Q: The target is the large ribosomal subunit protein bL25 (L25 domain-containing protein) from Nocardia terpenica.

Target sequence: MTIRLEVEAPHKTGRKTRRKLHAADKCVLTLYGGGKPPQTLAVDRGLLERVEATAEFYAEPIELVIEGVATRAEARAIQRHPYRARIVHVDLVRV

Starting antibody Fv: VH: QITLKESGPTLVKPTQTLTLTCTFSGFSLATSSGLNSWIRQPPGKALEWLASISRVDIKQNNPSLKSRLTVTKDTSKNQVVLTMTNMDPVDTATYYCARLTFDSETSTVNFIWGQGTLVTVSS VL: DIQMTQSPSSLSTSVGDRVTITCRASQDIGNYLAWYQQKPGKAPKLLIYAADRLHSGVASRFSGSGSGTDFTFTISSLQPEDVATYFCQQYLTVPLTFGQGTKLEIK

In silico complex, binder last:
Amino acid sequence: MTIRLEVEAPHKTGRKTRRKLHAADKCVLTLYGGGKPPQTLAVDRGLLERVEATAEFYAEPIELVIEGVATRAEARAIQRHPYRARIVHVDLVRV
Amino acid sequence: QITLKESGPTLVKPTQTLTLTCTFSGFSLATSSGLNSWIRQPPGKALEWLASISRVDIKQNNPSLKSRLTVTKDTSKNQVVLTMTNMDPVDTATYYCARLTFDSETSTVNFIWGQGTLVTVSS
Amino acid sequence: DIQMTQSPSSLSTSVGDRVTITCRASQDIGNYLAWYQQKPGKAPKLLIYAADRLHSGVASRFSGSGSGTDFTFTISSLQPEDVATYFCQQYLTVPLTFGQGTKLEIK
């Protein structure tokens, strides 16, 4: 079984957009590698945290679904908010 | 054929630091996915997960053991290493390394275990 | 953490008998459940994964069923070589957690 995570591609990127996403209880994802430019994505924080809690998330690449198109990626770094350790940002590398 | 083999001391004194090494054969830790874990079993008791490390060095430790655990990976030697500080007689157990994989092509899950090594903590 | 509660803790039956062991998870784990056989001094041997799928090379007298929180392991006809301790394990989340085991003996 492969983890599939449906994510959004915001129209704008940058610090102002990241602040808006965090205020809406979204996590920011950065997808890089595979010879392609970095791409900023967003996903519901609750959904990401349920997926992150699984052993499979750390064992195998996941499928990111961006506008219906799947890309395989591995989590390389997870940034969490102080105190509650809620996920804020994840770096993912294309495989 | 993939195999895992634990190595390290079999007798440790209280307060000492235990270092155990899991050596992998039949594949490369540098390139292969999978979750590599340390699990222990006190005599006559249930298995207890200790720590895990992913291919890309994301680490997870059993919170009940706090900061006593460090797990690292040495890809040049194809090894995963557990360090456990401040050993106590209650830590006497057989220590296993194990590897969890999910194969999406065949929809299979596999757990591969080493043979285990008994570590006795006593004066 | 997800607690795994296994019953019975021990069982003594005769060769040819049907053996049933149960495992309950404290939370819904879907089908992310494995069953193991462990003989003294040996590592656990994986018998069943995904609650009901037989691992490669495992005898067909072993089976599993269930999903969510309630799971059952069955030996259809006990053989002498089946004397061992049997464990369930959830692998949905870390920490990976294990049942306390059922010691199976032949009377």
């Amino acid at each position: 079984m492969t983890i599939r995570l449906e994510v959004e591609a915001p129209h704008k990127t940058g610090r102002k957009t990241r602040r808006k996403l965090h205020a809406a209880d979204k996590c920011v994802l950065t997808l890089y590698g595979g010879g392609k430019p970095p791409q900023t994505l967003a996903v519901d924080r609750g959904l990401l945290e349920r997926v992150e809690a699984t052993a499979e998330f750390y064992a195998e690449p996941i499928e990111l679904v961006i506008e219906g198109v799947a890309t395989r990626a591995e989590a390389r770094a997870i940034q969490r908010h102080p105190y509650r350790a809620r996920i804020v940002h994840v770096d993912l590398v294309r495989v | 054929q993939i195999t895992l083999k634990e190595s390290g001391p079999t007798l440790v004194k209280p307060t000492q630091t235990l270092t155990l090494t899991c050596t992998f054969s039949g594949f490369s830790l540098a390139t292969s996915s999978g979750l590599n874990s340390w699990i222990r079993q006190p005599p006559g008791k249930a298995l207890e997960w200790l720590a895990s490390i992913s291919r890309v060095d994301i680490k997870q430790n059993n919170p009940s053991l706090k900061s006593r655990l460090t797990v690292t990976k040495d890809t040049s030697k194809n090894q995963v290493v557990l360090t456990m500080t401040n050993m106590d007689p209650v830590d006497t157990a057989t220590y296993y390394c194990a590897r969890l994989t999910f194969d999406s092509e065949t929809s299979t899950v596999n757990f591969i275990w080493g043979q285990g090594t008994l570590v006795t903590v006593s004066s | 953490d997800i607690q795994m509660t296994q019953s019975p803790s021990s069982l003594s039956t005769s060769v040819g008998d049907r053996v049933t062991i149960t495992c309950r998870a404290s939370q819904d784990i879907g089908n992310y459940l494995a069953w193991y056989q462990q003989k003294p001094g040996k590592a656990p041997k994986l018998l069943i994964y995904a609650a009901d799928r037989l691992h490669s090379g495992v005898a067909s007298r072993f089976s599993g069923s269930g999903s969510g929180t309630d799971f059952t392991f069955t030996i259809s006809s006990l053989q002498p070589e089946d004397v061992a301790t049997y464990f369930c394990q959830q692998y949905l989340t870390v920490p990976l957690t294990f049942g306390q085991g059922t010691k199976l003996e032949i009377k």

A: Every structure and outcome here comes from computational prediction, with nothing measured in a lab.

Q: Numbering each chain sequentially, what does heavy-chain S54R do?

A: It is predicted to be harmful, so the starting design remains the incumbent. Heavy-chain Ser54 rests against target Tyr58, and with arginine the complex has no reliable modelled arrangement. A long, charged side chain may fit poorly beside that ring.

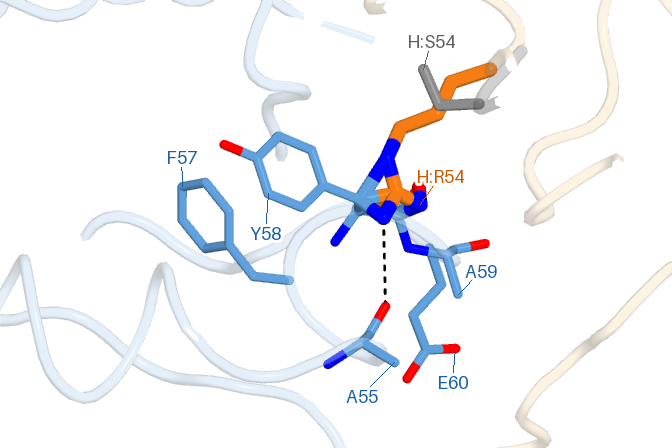
Heavy-chain S54R is shown with the old side chain in gray, the new one in orange, and target Ala55, Phe57, Tyr58, Ala59 and Glu60 in blue. In every panel, a dashed line is a polar contact in that particular model; a bond that most other predictions lack is treated as absent in the text.

Q: What about heavy-chain G34R together with heavy-chain R55T?

A: Predicted affinity is lower, and both are dropped. In the incumbent, heavy-chain Gly34 makes a backbone-to-backbone hydrogen bond with target Ala59, while heavy-chain Arg55 forms a salt bridge with target Glu74. The new design's placement is uncertain. Crowding at the glycine and loss of the charge pair are both plausible causes.

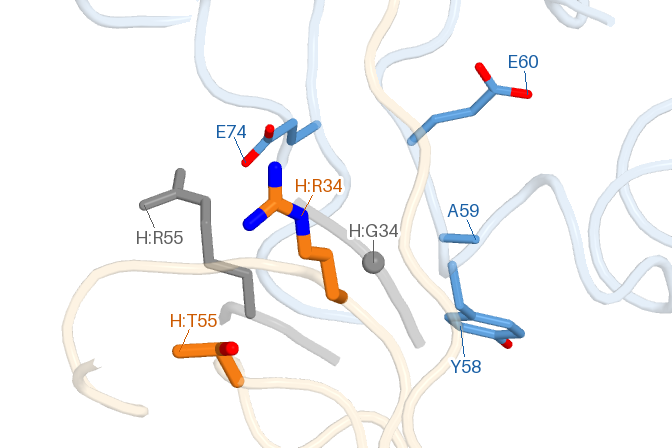
Heavy-chain G34R and R55T appear with target Tyr58, Ala59, Glu60 and Glu74.

Q: How does heavy-chain S33K fare with light-chain L92T?

A: The pair is expected to hurt, so the incumbent stands. Heavy-chain Ser33 hydrogen-bonds to target Glu60, and light-chain Leu92 bonds backbone to backbone with target Ala55. Lysine near a glutamate might look attractive, but no dependable structure emerges to show such a pairing or to single out either replacement.

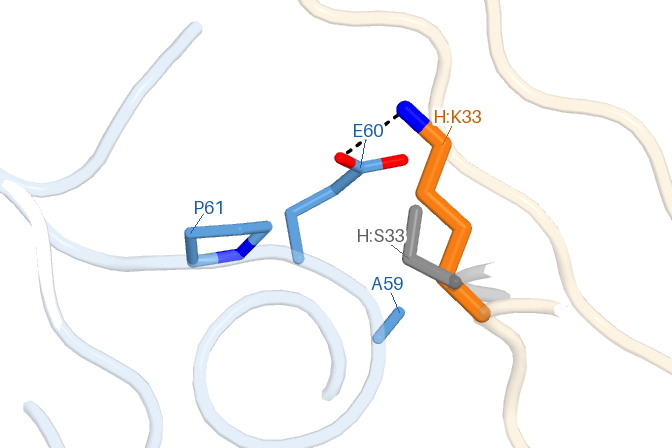
Heavy-chain S33K is drawn beside target Ala59, Glu60 and Pro61.

Q: And light-chain Y32N?

A: It is predicted to be harmless, though it is not adopted. Light-chain Tyr32 touches target Met1 and hydrogen-bonds to target Glu56, whereas asparagine makes no lasting contact. Those tyrosine interactions therefore seem to contribute little.

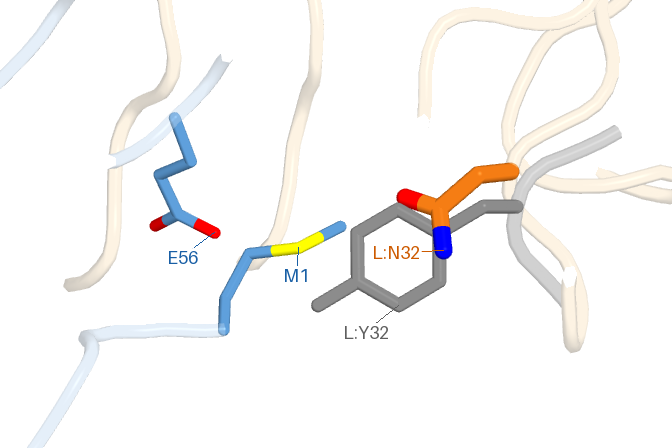
Light-chain Y32N is shown with target Met1 and Glu56.

Q: What happens with heavy-chain L35Y plus light-chain Y32A?

A: This design is predicted to be damaging and is set aside. Heavy-chain Leu35 lies against target Ala59 in the incumbent, and light-chain Tyr32 reaches target Met1 and Glu56, but the new contacts cannot be read reliably. Since the light-chain position accepts asparagine, extra bulk beside target Ala59 is the likelier problem, although neither replacement is tested alone.

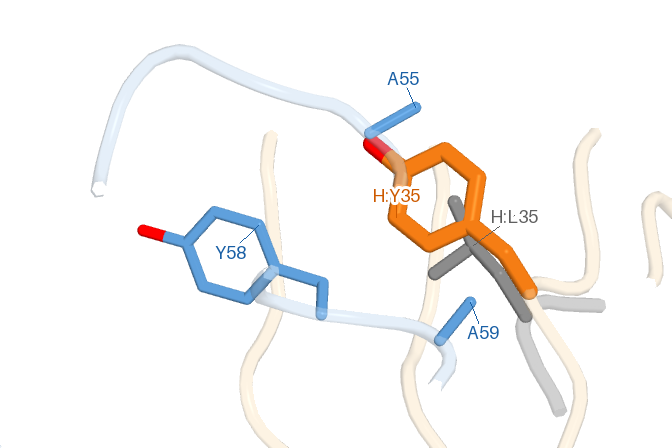
Heavy-chain L35Y appears near target Ala55, Tyr58 and Ala59.

Q: What does heavy-chain Q60F do?

A: Predicted affinity is higher, and this design becomes the incumbent. Both glutamine and phenylalanine lie against target Tyr58, but an aromatic ring probably offers the tyrosine a better nonpolar surface than an amide does. The gain comes even though light-chain Thr93 loses its packing against target Ala53.

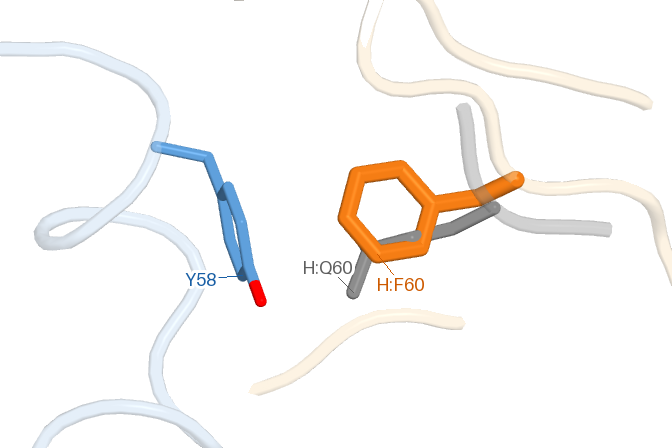
Heavy-chain Q60F is drawn with target Tyr58.

Q: How about heavy-chain F102H?

A: It is expected to hurt badly and is discarded. Heavy-chain Phe102 lies across target Glu56, Ala59 and Glu60, and its backbone hydrogen-bonds to that last glutamate. With histidine, the model settles on no trustworthy arrangement. The smaller, more polar ring is presumably a poor cover for this patch.

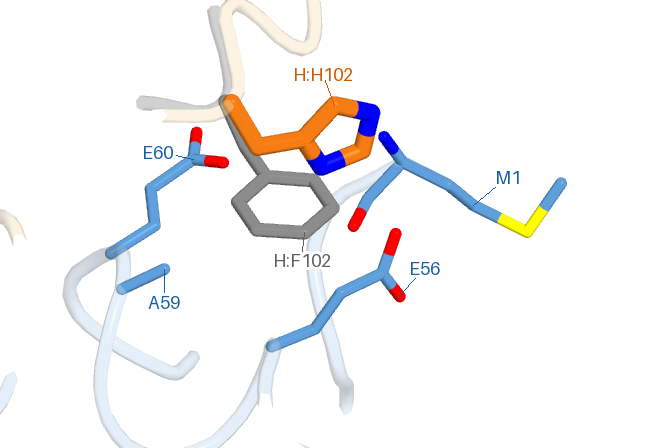
Heavy-chain F102H is shown among target Met1, Glu56, Ala59 and Glu60.

Q: What comes of heavy-chain S104K with light-chain L96F?

A: Together they are predicted to be advantageous, and both enter the incumbent. Heavy-chain Ser104 touches and hydrogen-bonds to target Thr2. Lysine keeps the contact, loses the bond and sits near the like charge of target Arg72. Light-chain Leu96 only grazes target Ala55, whereas phenylalanine packs against it, and light-chain Val94 gives up its own contact there. Better coverage of that alanine could explain the gain, but the two effects cannot be separated.

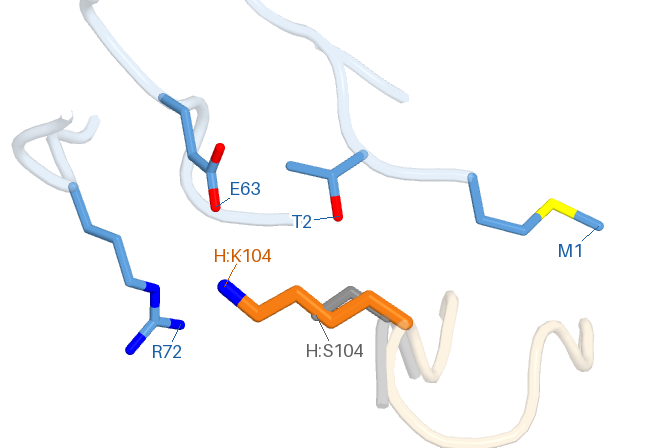
Heavy-chain S104K appears with target Met1, Thr2, Glu63 and Arg72.

Q: And heavy-chain V56Y?

A: Predicted affinity is much higher, making this the incumbent. Valine only brushes target Glu74, Ala75 and Arg76, while tyrosine lies against the target's strand residues Glu74, Arg76, Val93 and Val95. The large ring likely covers the valines and the carbon stretches of the charged side chains, with a hydroxyl suited to polar surroundings.

Nearby, heavy-chain Arg55 gains packing against target Glu74, and heavy-chain Ser33 trades its packing on target Glu60 for contact with Pro61 and a hydrogen bond to Glu74. The backbone of heavy-chain Phe102 loses its bond to target Glu60.

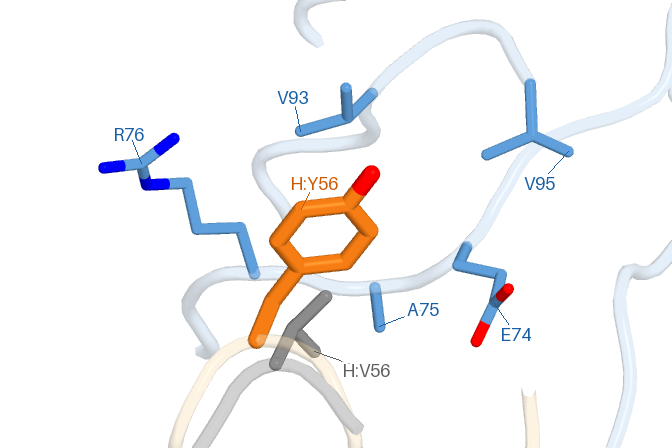
Heavy-chain V56Y is drawn with target Glu74, Ala75, Arg76, Val93 and Val95.

Q: What is the effect of heavy-chain S54T?

A: It is predicted to be tolerated, with no gain, so serine stays. Threonine rests on target Tyr58, which serine now hardly reaches, and light-chain Thr93 gains a hydrogen bond to the backbone of target Ala53. Packing is lost between heavy-chain Arg55 and target Glu74, and between heavy-chain Ile58 and target Ile78, so the changes may cancel. A small, neutral residue seems to suit this position better than arginine.

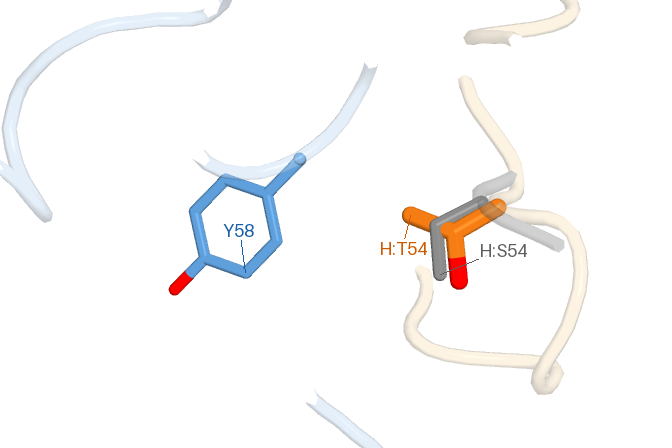
Heavy-chain S54T is shown beside target Tyr58.

Q: How do heavy-chain Y56V and light-chain T93I fare together?

A: They are predicted to be very harmful, and neither is kept. Heavy-chain Val56 gives up target Val93 and Val95 and only skims Glu74, Ala75 and Arg76, while heavy-chain Ser33 and Phe102 resume their bonds to target Glu60. Light-chain Ile93, like threonine, makes only glancing contact around target Ala53 and Ala55. Removing the tyrosine probably explains most of the drop, given its large predicted benefit as a single replacement.

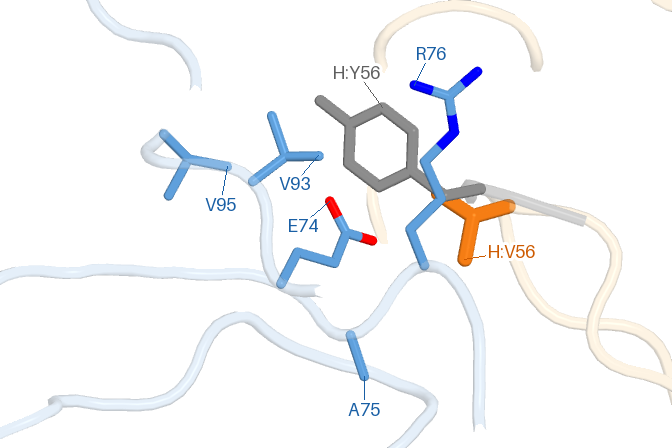
Heavy-chain Y56V appears with target Glu74, Ala75, Arg76, Val93 and Val95.

Q: What about light-chain R53K?

A: Predicted affinity is about the same, and the incumbent is retained. Neither residue holds a contact with the target, and the positive charge is preserved. Some heavy-chain packing shifts, including a new contact between its Phe102 and target Met1 and a lost one between its Ser33 and target Pro61, without evident net effect.

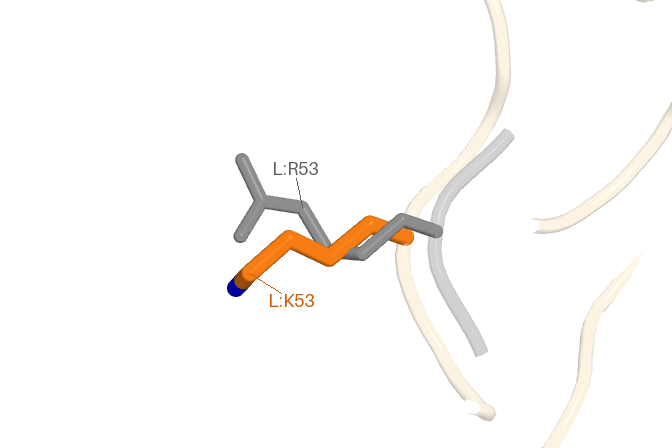
Light-chain R53K is shown with no target residue near enough to draw.

Q: And heavy-chain K104T?

A: The replacement is expected to be neutral, so lysine remains. Heavy-chain Lys104 now touches target Thr2 and Glu60, and threonine keeps only the Thr2 contact. Light-chain Thr93 gains a bond to the backbone of target Ala53, while heavy-chain Ile58 leaves target Ile78. A positive charge at heavy-chain position 104 appears unnecessary.

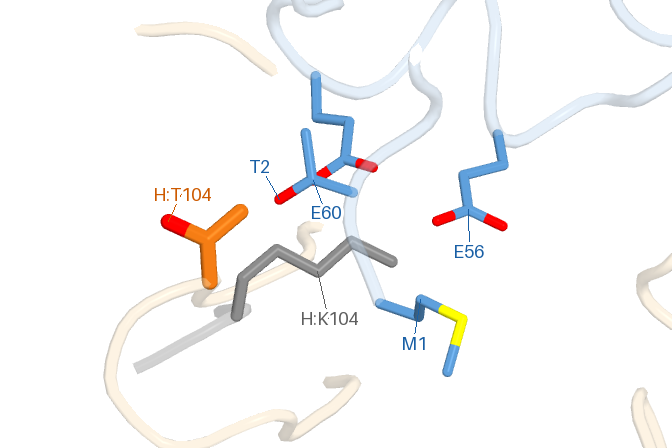
Heavy-chain K104T is drawn with target Met1, Thr2, Glu56 and Glu60.

Q: What does light-chain Y91W do?

A: It is predicted to be severely damaging and is dropped. Light-chain Tyr91 scarcely meets target Ala55, and the tryptophan design cannot be placed with confidence, so the contacts do not explain the loss. The larger ring might disturb neighbouring antibody loops.

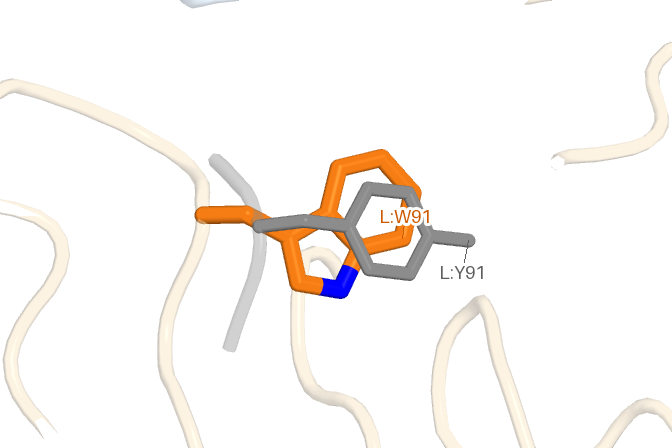
Light-chain Y91W appears without target residues, as none is close enough to draw.

Q: How about heavy-chain S54E with light-chain L92W?

A: Predicted affinity is far lower, and the incumbent holds. Heavy-chain Ser54 sits at the edge of target Tyr58, while light-chain Leu92 lies against target Thr54 and shares a backbone hydrogen bond with target Ala55. The altered complex is too uncertain to interpret. Either a charge beside the tyrosine or a bulky ring beside the threonine could be responsible.

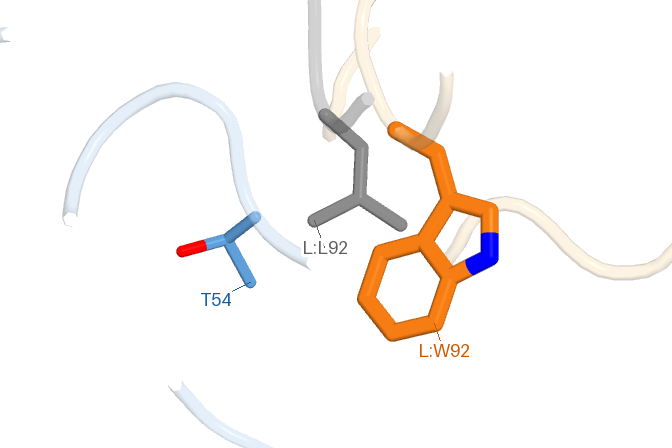
Light-chain L92W is laid onto the earlier design's pose, beside target Thr54.

Q: What happens with light-chain L92V?

A: It is expected to hurt, so leucine stays. Valine preserves the backbone bond with target Ala55 but loses the packing against target Thr54. A new bond from light-chain Thr93 to the backbone of target Ala53 apparently does not compensate, which suggests that leucine's reach and shape matter.

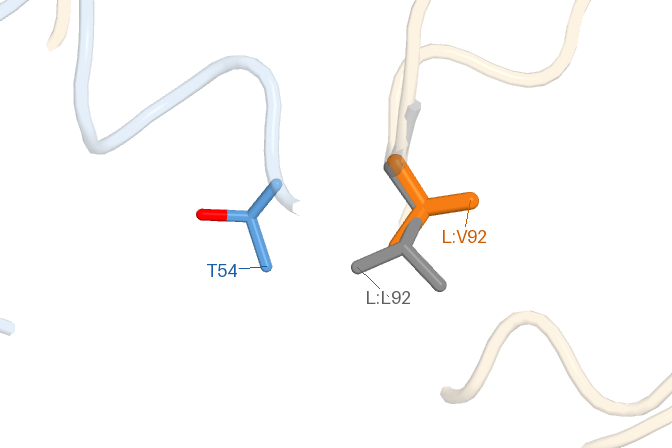
Light-chain L92V is shown with target Thr54.

Q: And heavy-chain F102H combined with light-chain F96Y?

A: The combination is predicted to be very harmful and is not adopted. Heavy-chain His102 still touches target Glu56 and Glu60 and adds a hydrogen bond to Glu56, but loses phenylalanine's contact with target Ala59. Among other shifts, the backbone bond from heavy-chain Gly34 to that alanine disappears. Light-chain Tyr96 meets target Ala55 as phenylalanine does. Histidine is the likelier cause, since it is strongly damaging alone in the earlier prediction, though the added hydroxyl may contribute.

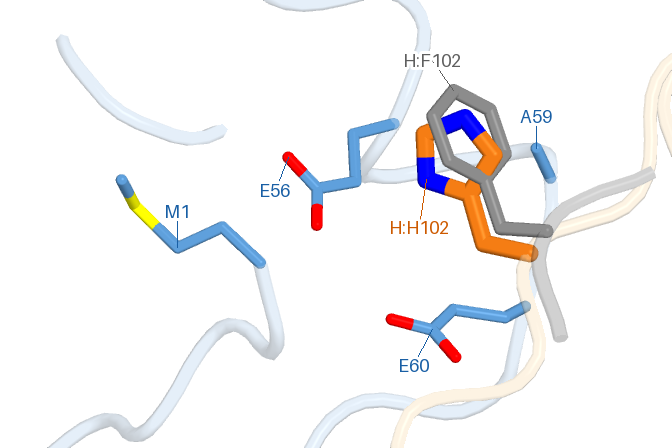
Heavy-chain F102H is drawn among target Met1, Glu56, Ala59 and Glu60.

Q: Which design is best overall?

A: It is the incumbent carrying heavy-chain V56Y, Q60F and S104K with light-chain L96F. Its predicted affinity is much higher than the starting design's, and its interface is modelled with confidence.

Final sequence: VH: QITLKESGPTLVKPTQTLTLTCTFSGFSLATSSGLNSWIRQPPGKALEWLASISRYDIKFNNPSLKSRLTVTKDTSKNQVVLTMTNMDPVDTATYYCARLTFDKETSTVNFIWGQGTLVTVSS VL: DIQMTQSPSSLSTSVGDRVTITCRASQDIGNYLAWYQQKPGKAPKLLIYAADRLHSGVASRFSGSGSGTDFTFTISSLQPEDVATYFCQQYLTVPFTFGQGTKLEIK

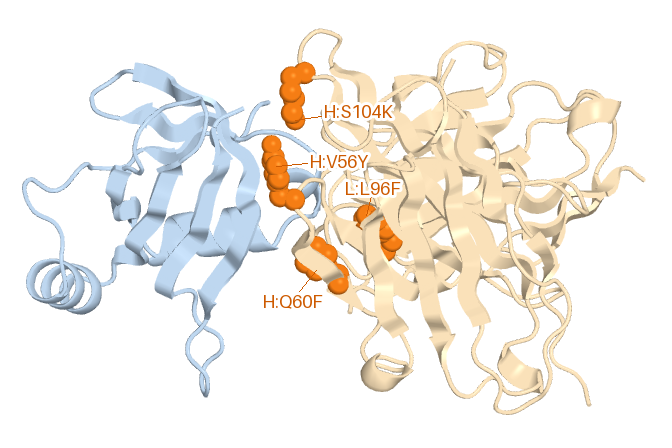
The whole final complex shows the target in pale blue and the binder in pale orange, with side chains that differ from the start as orange spheres.

Q: What does this target want from a binder?

A: The predictions favor aromatic packing at particular sites: heavy-chain Tyr56 across target Glu74, Arg76, Val93 and Val95, heavy-chain Phe60 against target Tyr58, and heavy-chain Phe102 over target Glu56, Ala59 and Glu60. They also favor leucine at light-chain position 92, reaching target Thr54. Light-chain Phe96 on target Ala55 may help, though its effect is never isolated.

Around these, the modelled interface keeps heavy-chain Gly34 and Leu35 at target Ala59, heavy-chain Ser33 and Arg55 as polar partners for target Glu74, and heavy-chain Ile58 between target Tyr58 and the neighbouring strand. Heavy-chain position 104 and light-chain positions 32 and 53 look more forgiving.

The predictions favor keeping heavy-chain position 54 small and uncharged. They argue against histidine at heavy-chain 102, tryptophan at light-chain 91, and valine at heavy-chain 56 or light-chain 92. Here, an added hydrogen bond is not expected to make up for lost packing at a key position.